Target, the molybdopterin synthase sulfur carrier subunit from an Acidobacteriota bacterium: MKVTMRYFARVAELTGCQDQQLELAPGTTAGQALAEVARRHPALGATGFSPLLAVNREHAAASRVLADGDEVAIFPPVSGG

Starting antibody Fv (each chain numbered sequentially, with H: for heavy, L: for light and no prefix for the target): VH: QVQLVQSGAEVKKPGSSVKVSCKASGGSLLIHIVSWVRQAPGQGLEWMGWIMGKFNVDNYAQKFQGRVIITADESSNTAYMELNSLKSEDTAVYYCAKEGTETDYGSEPYYYTWLEIWGQGTMVTVSS VL: DIVLTQTPLSLPVSLGDQASISCRSSQSLVNSQGETNLHWYLQKPGQSPKLLIYKVSTRASGVPDRFSGSGSGTDFTLKISRVEAEDLGVYFCSQFLSLQSLTFGAGTKLELK

Predicted starting complex, target first:
């Protein structure tokens, strides 16, 4: 299945892009997509923060199962706020 | 070089639980995928699941879903595998293993997962 | 799950023989980048498995050049040009094409005749 990744703020800086297409096995979760992104963009794995996830513009748990055509956003947590 | 040291052998009763630790030295464990693999006596290798501890993301083989919990602790650079409701057929050596990554310029370090560094193994014996 | 079938399951040899081990996958191991996700491990008696070859044909650090891997798609071969005593043990092929599942072949035991 194909999903569209969207990267915001510090995440976009660490990946070097604002979006990316991923081809993932059926049954892949949002957290597993994050793991795949971190493997492709090692700078993201070295951060001092844990990113937040959204699927189709709704906040999502890492366990959220993805569907073909889903949009998965990765963004930094808000500090102090 | 990263090295993985696992906790010692355990003898357990059926129905109990076991928790095996896997501590890394020489590099961070938690930014990599760490798999747990077991081997029953005289048998082949069986993948149980993995964790990427930095982001607390895990995945389990279907056979173990609901019985295995894989966790990681960033402060101690240690991964853990807990197997619940033990049966005699869970008697095995349990290994942790860290994924390999390509670090060469121009390499694309994705879509490849091999188990580059293995712990020494932990024998878990389940007997009544 | 992707099934890996190794043949033979047992391979008796004399020291100095050539050895050949086959691994067949139930589906293609080629990823979307055209790269093939098939790896080999050696487990010597009483030891943990150790990486031998990754990505079909790339030898891991410290692995002698008498070990070679080849193949494509679904059919893969590990060859040892001249078996030494330290090569005895069980050889496993493995794939981790998708983060959903890692699988191993059943293993091939390389042992003295």
């Amino acid at each position: 299945m194909k999903v569209t990744m969207r990267y915001f703020a510090r995440v976009a800086e660490l990946t070097g892009c604002q979006d990316q297409q991923l081809e993932l096995a059926p049954g892949t979760t949002a957290g597993q997509a994050l793991a795949e992104v971190a493997r492709r963009h090692p700078a993201l794995g070295a951060t001092g923060f844990s990113p937040l996830l959204a699927v189709n513009r709704e906040h999502a748990a890492a366990s959220r199962v993805l569907a073909d055509g889903d949009e998965v956003a990765i963004f930094p947590p808000v500090s102090g706020g | 070089q990263v090295q993985l040291v696992q906790s010692g052998a355990e003898v357990k009763k059926p129905g109990s639980s076991v928790k095996v630790s896997c501590k890394a030295s020489g590099g961070s464990l938690l930014i990599h995928i760490v798999s747990w693999v077991r081997q029953a006596p005289g048998q082949g290798l069986e993948w149980m699941g993995w964790i990427m501890g930095k982001f607390n993301v895990d995945n389990y083989a279907q056979k173990f879903q609901g019985r295995v919990i894989i966790t990681a602790d960033e402060s101690s650079n240690t991964a853990y595998m807990e197997l619940n409701s033990l049966k005699s057929e869970d008697t095995a050596v349990y290994y942790c293993a860290k994924e390999g990554t390509e670090t060469d310029y121009g390499s694309e370090p994705y879509y490849y997962t091999w188990l580059e560094i293995w712990g020494q193994g932990t024998m878990v014996t389940v007997s009544s | 799950d992707i099934v890996l079938t190794q043949t033979p399951l047992s391979l008796p040899v004399s020291l100095g023989d050539q050895a050949s081990i086959s691994c067949r996958s139930s589906q293609s191991l080629v990823n979307s980048q055209g790269e093939t996700n098939l790896h080999w491990y050696l487990q010597k008696p009483g030891q943990s498995p150790k990486l031998l070859i990754y990505k079909v044909s790339t030898r891991a650090s410290g692995v002698p050049d008498r070990f070679s891997g080849s193949g494509s798609g679904t059919d893969f071969t590990l060859k040892i040009s001249r078996v030494e005593a330290e090569d005895l043990g069980v050889y496993f092929c493995s794939q981790f094409l998708s983060l959903q599942s890692l699988t191993f072949g059943a293993g091939t035991k390389l042992e003295l005749k």

All structures here were modeled, and the binding outcomes are predictions rather than measurements.

The binder bearing S to Y at position L:98 was predicted to underperform its parent, the starting design. This CDR-L3 serine had only grazed target A25. The variant could not be placed reliably on the target, so no contacts explained the loss.

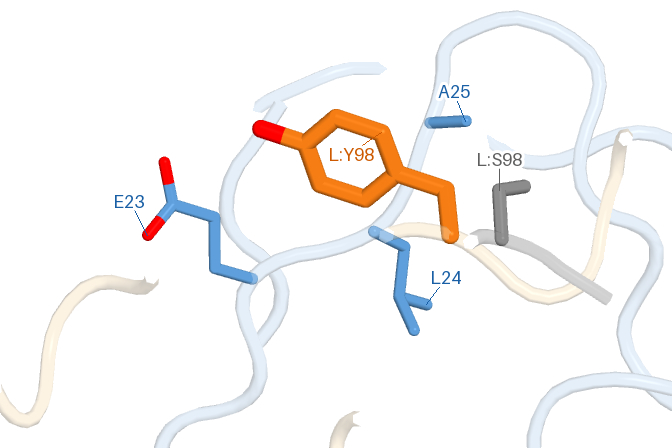
S to Y at L:98, with the old side chain gray, the new one orange and target E23, L24 and A25 blue. These views use one predicted model apiece and draw its polar contacts as dashes; some don't hold up in repeat predictions, and the text doesn't count them.

The prediction for F to Y at H:55, N to F at H:59 and Y to E at H:111 was a loss. In the parent's CDR-H2, H:F55 lay against target L34, G45 and P51, and H:N59 hydrogen-bonded to Q32. In CDR-H3, H:Y111 bonded to R40. The new binding mode was uncertain, and any of the three could have been responsible.

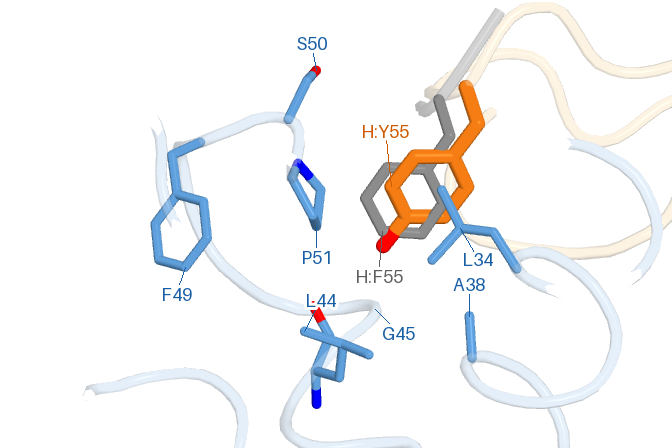
F to Y at H:55, near target L34, G45 and P51.

Modeling suggested that, with H to Y at H:32, D to T at H:58 and Q to P at L:100, the binder lost affinity. The two heavy-chain residues had made little contact, whereas L:Q100 had hydrogen-bonded to target T28 and Q32. Proline cannot donate hydrogen bonds and restricts the backbone, making it the likeliest culprit, though there was no dependable complex to check.

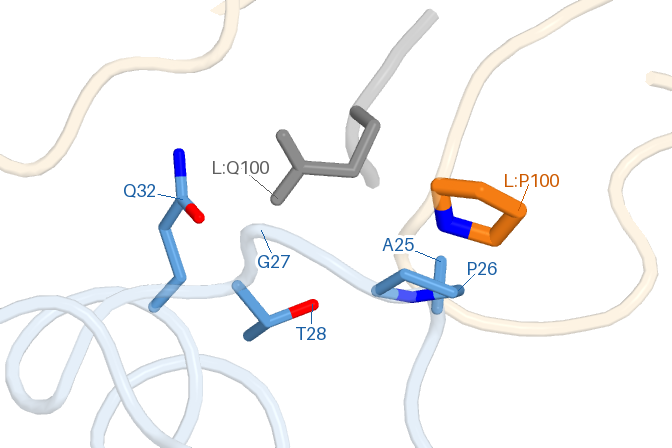
Q to P at L:100, near target A25, T28 and Q32.

The variant with V to S at H:57 and N to S at H:59 came out with lower computed affinity. H:V57 had rested on target G31 and Q32, and H:N59 had bonded to Q32. Two serines may have been too small to cover this end of the helix, but their placement was unresolved.

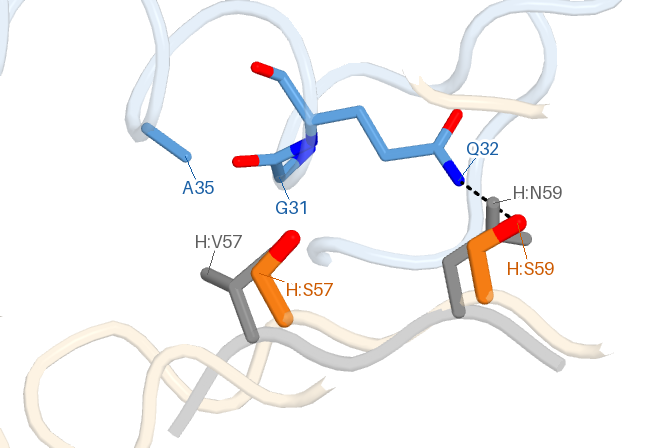
V to S at H:57 and N to S at H:59, with target G31, Q32 and A35.

A variant combining F to Y at H:55, N to D at H:59 and Y to I at H:112 was expected to bind worse. It gave no trustworthy pose. The substitutions added a hydroxyl by the nonpolar L34 and P51, put a charge by Q32 and replaced a residue whose backbone had bonded to target R39. Their effects could not be separated.

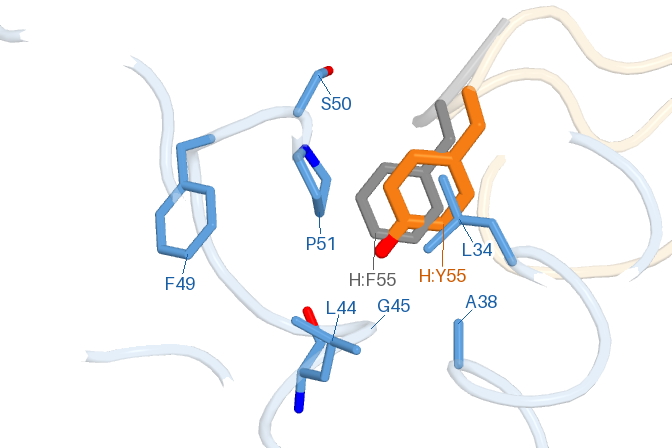
F to Y at H:55, with target L34, A38 and P51.

The binder bearing F to N at H:55, Y to N at H:111 and Y to H at H:112 fell short of the parent in the predictions. Its position on the target was also uncertain. Small amides plausibly could not replace the rings that had covered target L34, P51 and R40.

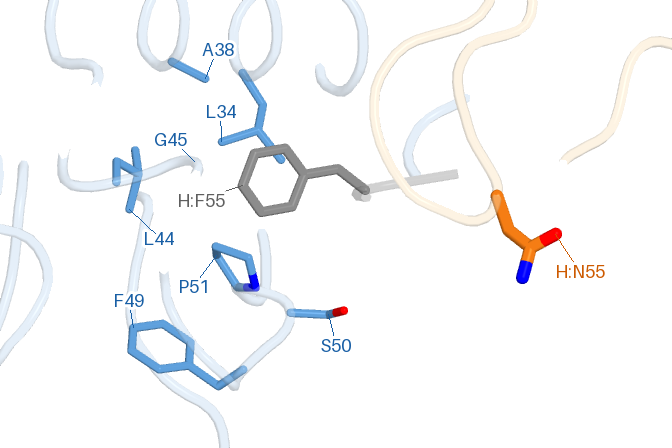
F to N at H:55, laid onto the parent's pose beside target L34, G45 and P51.

The computed call for M to Y at H:52, D to T at H:58 and Q to E at L:33 was a gain. H:Y52 kept methionine's contacts with target A35 and A38 and also reached R39, suggesting that a broad ring suited this alanine-lined helix face. H:T58 made a backbone hydrogen bond to Q32, which aspartate had only brushed, while L:E33 made no lasting contact. Elsewhere, H:K54 settled against G45, but the bonds from H:N59 to Q32 and H:Y112 to R39 disappeared. This variant became the parent.

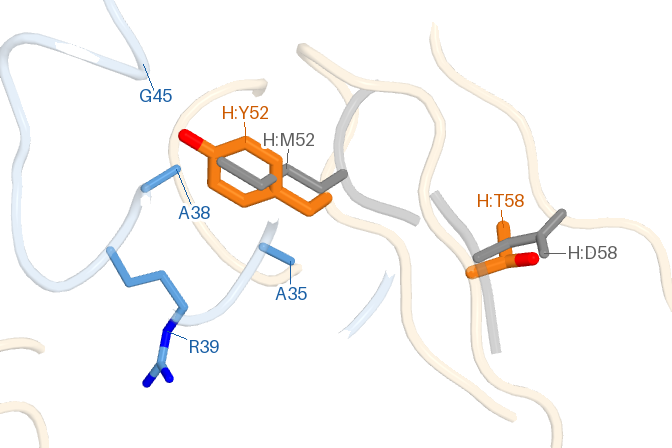
M to Y at H:52 and D to T at H:58, with target A35, A38 and R39.

Modeling suggested that F to G at H:55 with T to V at H:58 cost a great deal of affinity. Glycine removed the ring that had contacted target L34, A38, S50 and P51, and may have loosened the loop. Valine could in principle have kept the backbone bond to Q32, so glycine was the stronger suspect, although no reliable complex emerged.

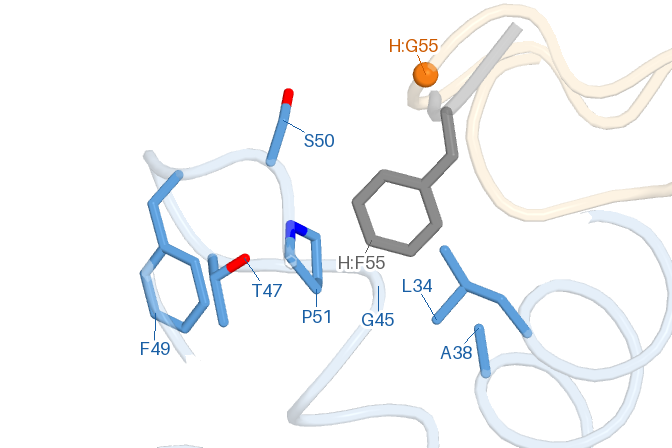
F to G at H:55, laid onto the parent's pose beside target L34, A38, S50 and P51.

The variant with F to L at H:55, E to D at H:108 and S to T at L:98 showed a predicted loss in affinity. Leucine kept target L34 but gave up A38, S50 and P51, suggesting that this patch needed breadth as well as hydrophobicity. H:T113 also lost its bond to R39. Closer contact between L:T98 and A25, and a light touch of H:D108 on R40, did not compensate.

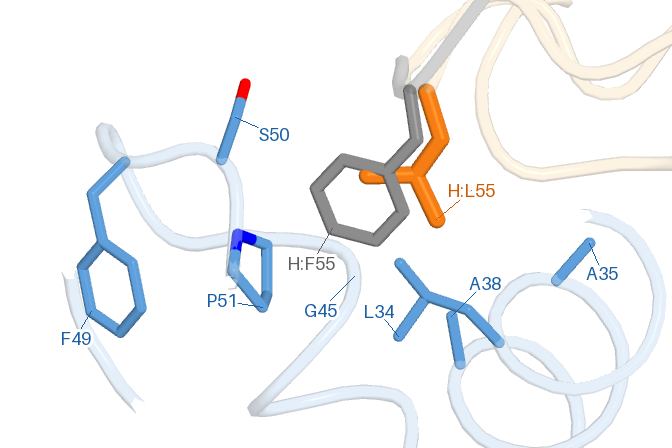
F to L at H:55, with target L34, A38, S50 and P51.

The variant with only S to Y at L:98, now made on the updated parent, was predicted to bind better and was carried forward. Where serine had skimmed target A25, tyrosine lay against E23, and the added surface apparently outweighed losing the H:T113 bond to R39. The same substitution had hurt the starting design, so its value depended on the background, for reasons the contacts did not reveal.

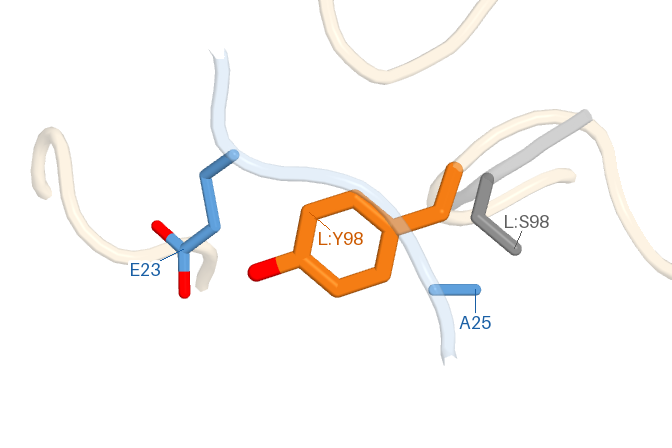
S to Y at L:98, with target E23 and A25.

The binder bearing I to N at H:31, T to S at H:58 and P to S at H:109 was predicted to fall far below the parent. H:S58 kept the backbone bond to Q32, but H:N31 hardly reached G45, where isoleucine had packed, and H:S109 lost proline's contacts with target L22 and R40. Lost nonpolar contact and a floppier CDR-H3 were plausible causes. Gains elsewhere with E36, R39 and R40 did not rescue it.

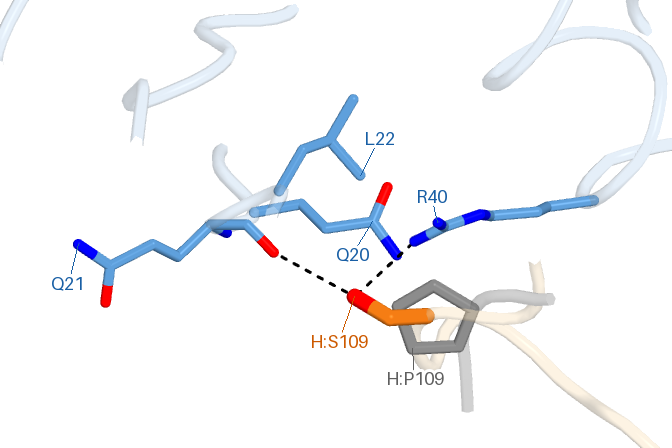
P to S at H:109, with target Q20, L22 and R40.

The prediction for F to H at H:55, T to D at H:103 and S to H at L:32 was a large loss. Only H:F55 had been well engaged, against target L34, A38 and P51. A smaller, more polar ring probably suited that patch poorly, but the model offered no firm pose to confirm it.

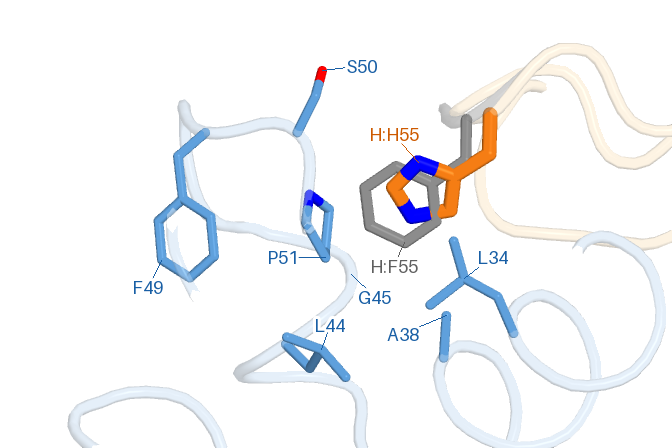
F to H at H:55, with target L34, A38 and P51.

Modeling suggested that, upon I to L at H:33, T to I at H:101 and S to I at L:32, the binder lost affinity. H:L33 still lay against target R39, H:I101 newly grazed it, and L:I32 sat closer to E23 than serine had. These contacts did not explain the loss, though crowding charged groups with nonpolar side chains may have carried a desolvation cost.

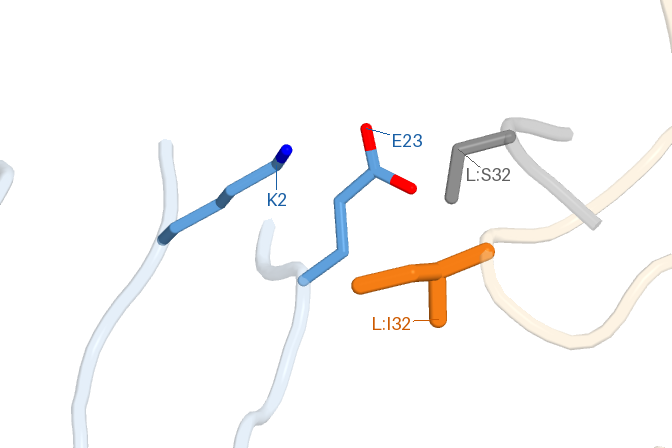
S to I at L:32, with target K2 and E23.

The variant with L to I at H:29, L to Y at L:97 and L to S at L:99 gained computed affinity and became the parent. H:I29 stayed off the target, L:Y97 just reached E23, and L:S99 traded leucine's packing against R39 for light contact with E36 and R39. Polar side chains may have suited this charged surface better, but such faint contacts were weak evidence.

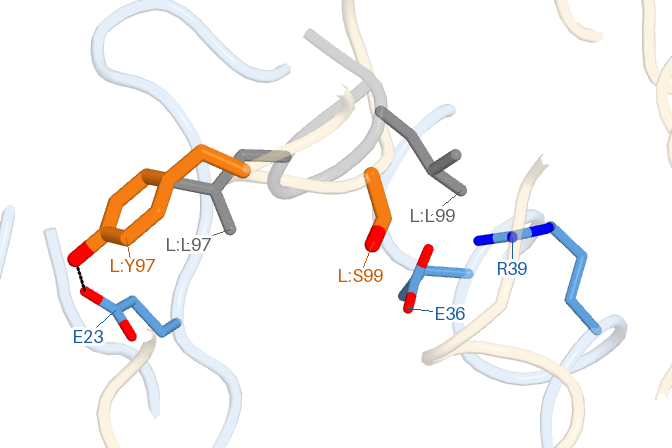
L to S at L:99 and L to Y at L:97, with the old binder laid onto the new pose near target E23, E36 and R39.

The variant with Y to S at H:52 and T to I at H:113 was expected to bind far worse. Tyrosine had covered target A35 and A38, whereas serine scarcely reached A35. Contacts from H:I31 to G45, H:V57 to A35 and L:S32 to E23 also vanished, although H:I113 pressed closer to R39. The ring may have helped seat the surrounding loops.

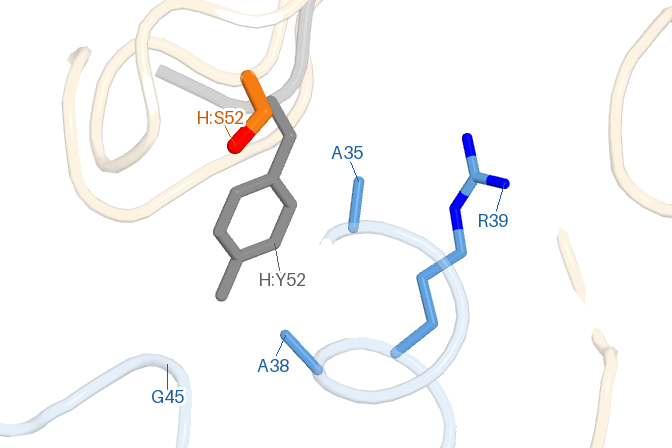
Y to S at H:52, with target A35, A38 and R39.

The binder bearing I to Q at H:33, Y to E at H:111 and S to N at L:99 badly underperformed the parent in the modeling. Yet H:Q33 kept contact with target R39, L:N99 gained a hydrogen bond to E36, and H:E111 formed a backbone bond to R39 and a salt bridge with R40, which tyrosine had only brushed. H:E111 also came close to target E23, so repulsion and the cost of burying polar groups may have outweighed the new bonds.

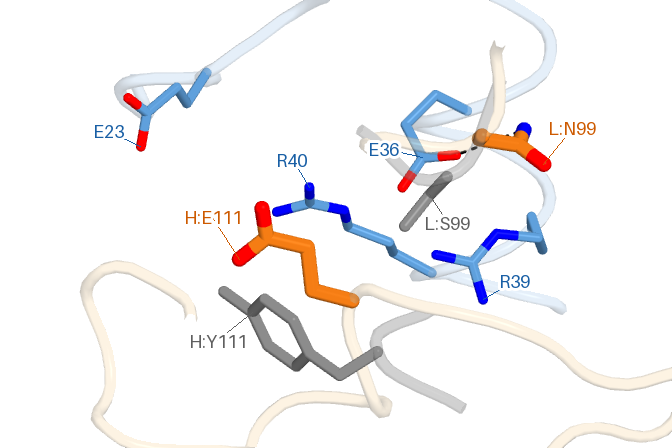
Y to E at H:111 and S to N at L:99, with target E23, E36, R39 and R40.

The computed call for I to V at H:33 and Y to K at H:110 was a gain, and both were kept. H:V33 still packed against target R39, but H:K110 abandoned tyrosine's contacts with R39 and R40. Meanwhile H:Y111 gained a hydrogen bond to Q20, and L:S99 gained packing and a backbone bond with R39, as H:Y52 left A35 and H:F55 left A38. Any benefit therefore seemed indirect, perhaps from a reseating of the loops.

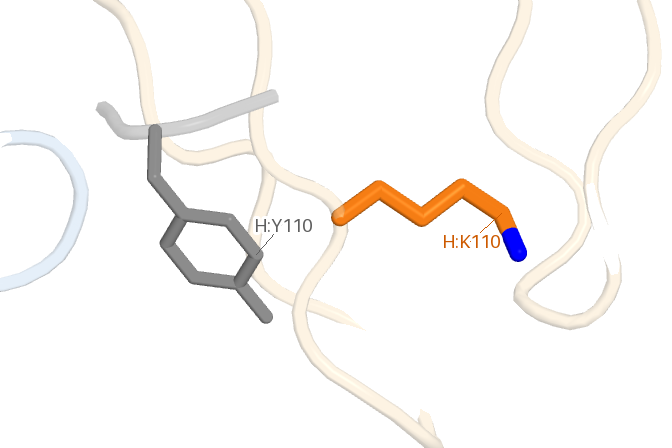
Y to K at H:110, with the old binder laid onto the new pose and no target residue near enough to draw.

That variant was the best overall, with a confidently modeled interface and far better predicted binding than the start: VH: QVQLVQSGAEVKKPGSSVKVSCKASGGSILIHVVSWVRQAPGQGLEWMGWIYGKFNVTNYAQKFQGRVIITADESSNTAYMELNSLKSEDTAVYYCAKEGTETDYGSEPKYYTWLEIWGQGTMVTVSS VL: DIVLTQTPLSLPVSLGDQASISCRSSQSLVNSEGETNLHWYLQKPGQSPKLLIYKVSTRASGVPDRFSGSGSGTDFTLKISRVEAEDLGVYFCSQFYYSQSLTFGAGTKLELK

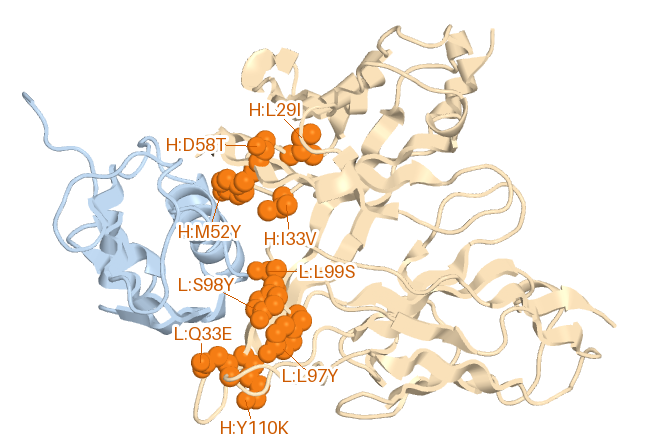
The final complex, with the target pale blue, the binder pale orange and side chains that differ from the start as orange spheres.

For this target, the predictions favored aromatic and nonpolar cover from the heavy chain over the helix beginning at G31 and the patch beside it. H:W50 and H:V57 lay on Q32 and A35, H:Y52 on A38, H:I31 on G45, and H:F55 on L34, L44 and P51. Hydrogen bonds edged this region, from H:K54 to the backbone of G45 and T47, and from H:N59 and the H:T58 backbone to Q32.

On the charged surface, the favored design met R39 with an acid at H:99, a compact branched side chain at H:33 and a serine at L:99 that also bonded to E36. H:Y111 spanned R40 and Q20. The light chain supplied hydroxyls for E23 through L:S32 and L:Y97, a ring across E23 to A25 through L:Y98, and an amide for the A25 backbone through L:Q100.

The predictions argued most consistently against replacing H:F55, since every variant that did so lost, although always alongside other substitutions. With the same caveat, they disfavored shrinking H:52, replacing H:N59 or H:Y111, putting proline at L:100 and bringing an acid near E23. Extra contacts alone did not ensure better predicted affinity, and a substitution rejected on one parent could be favored on another.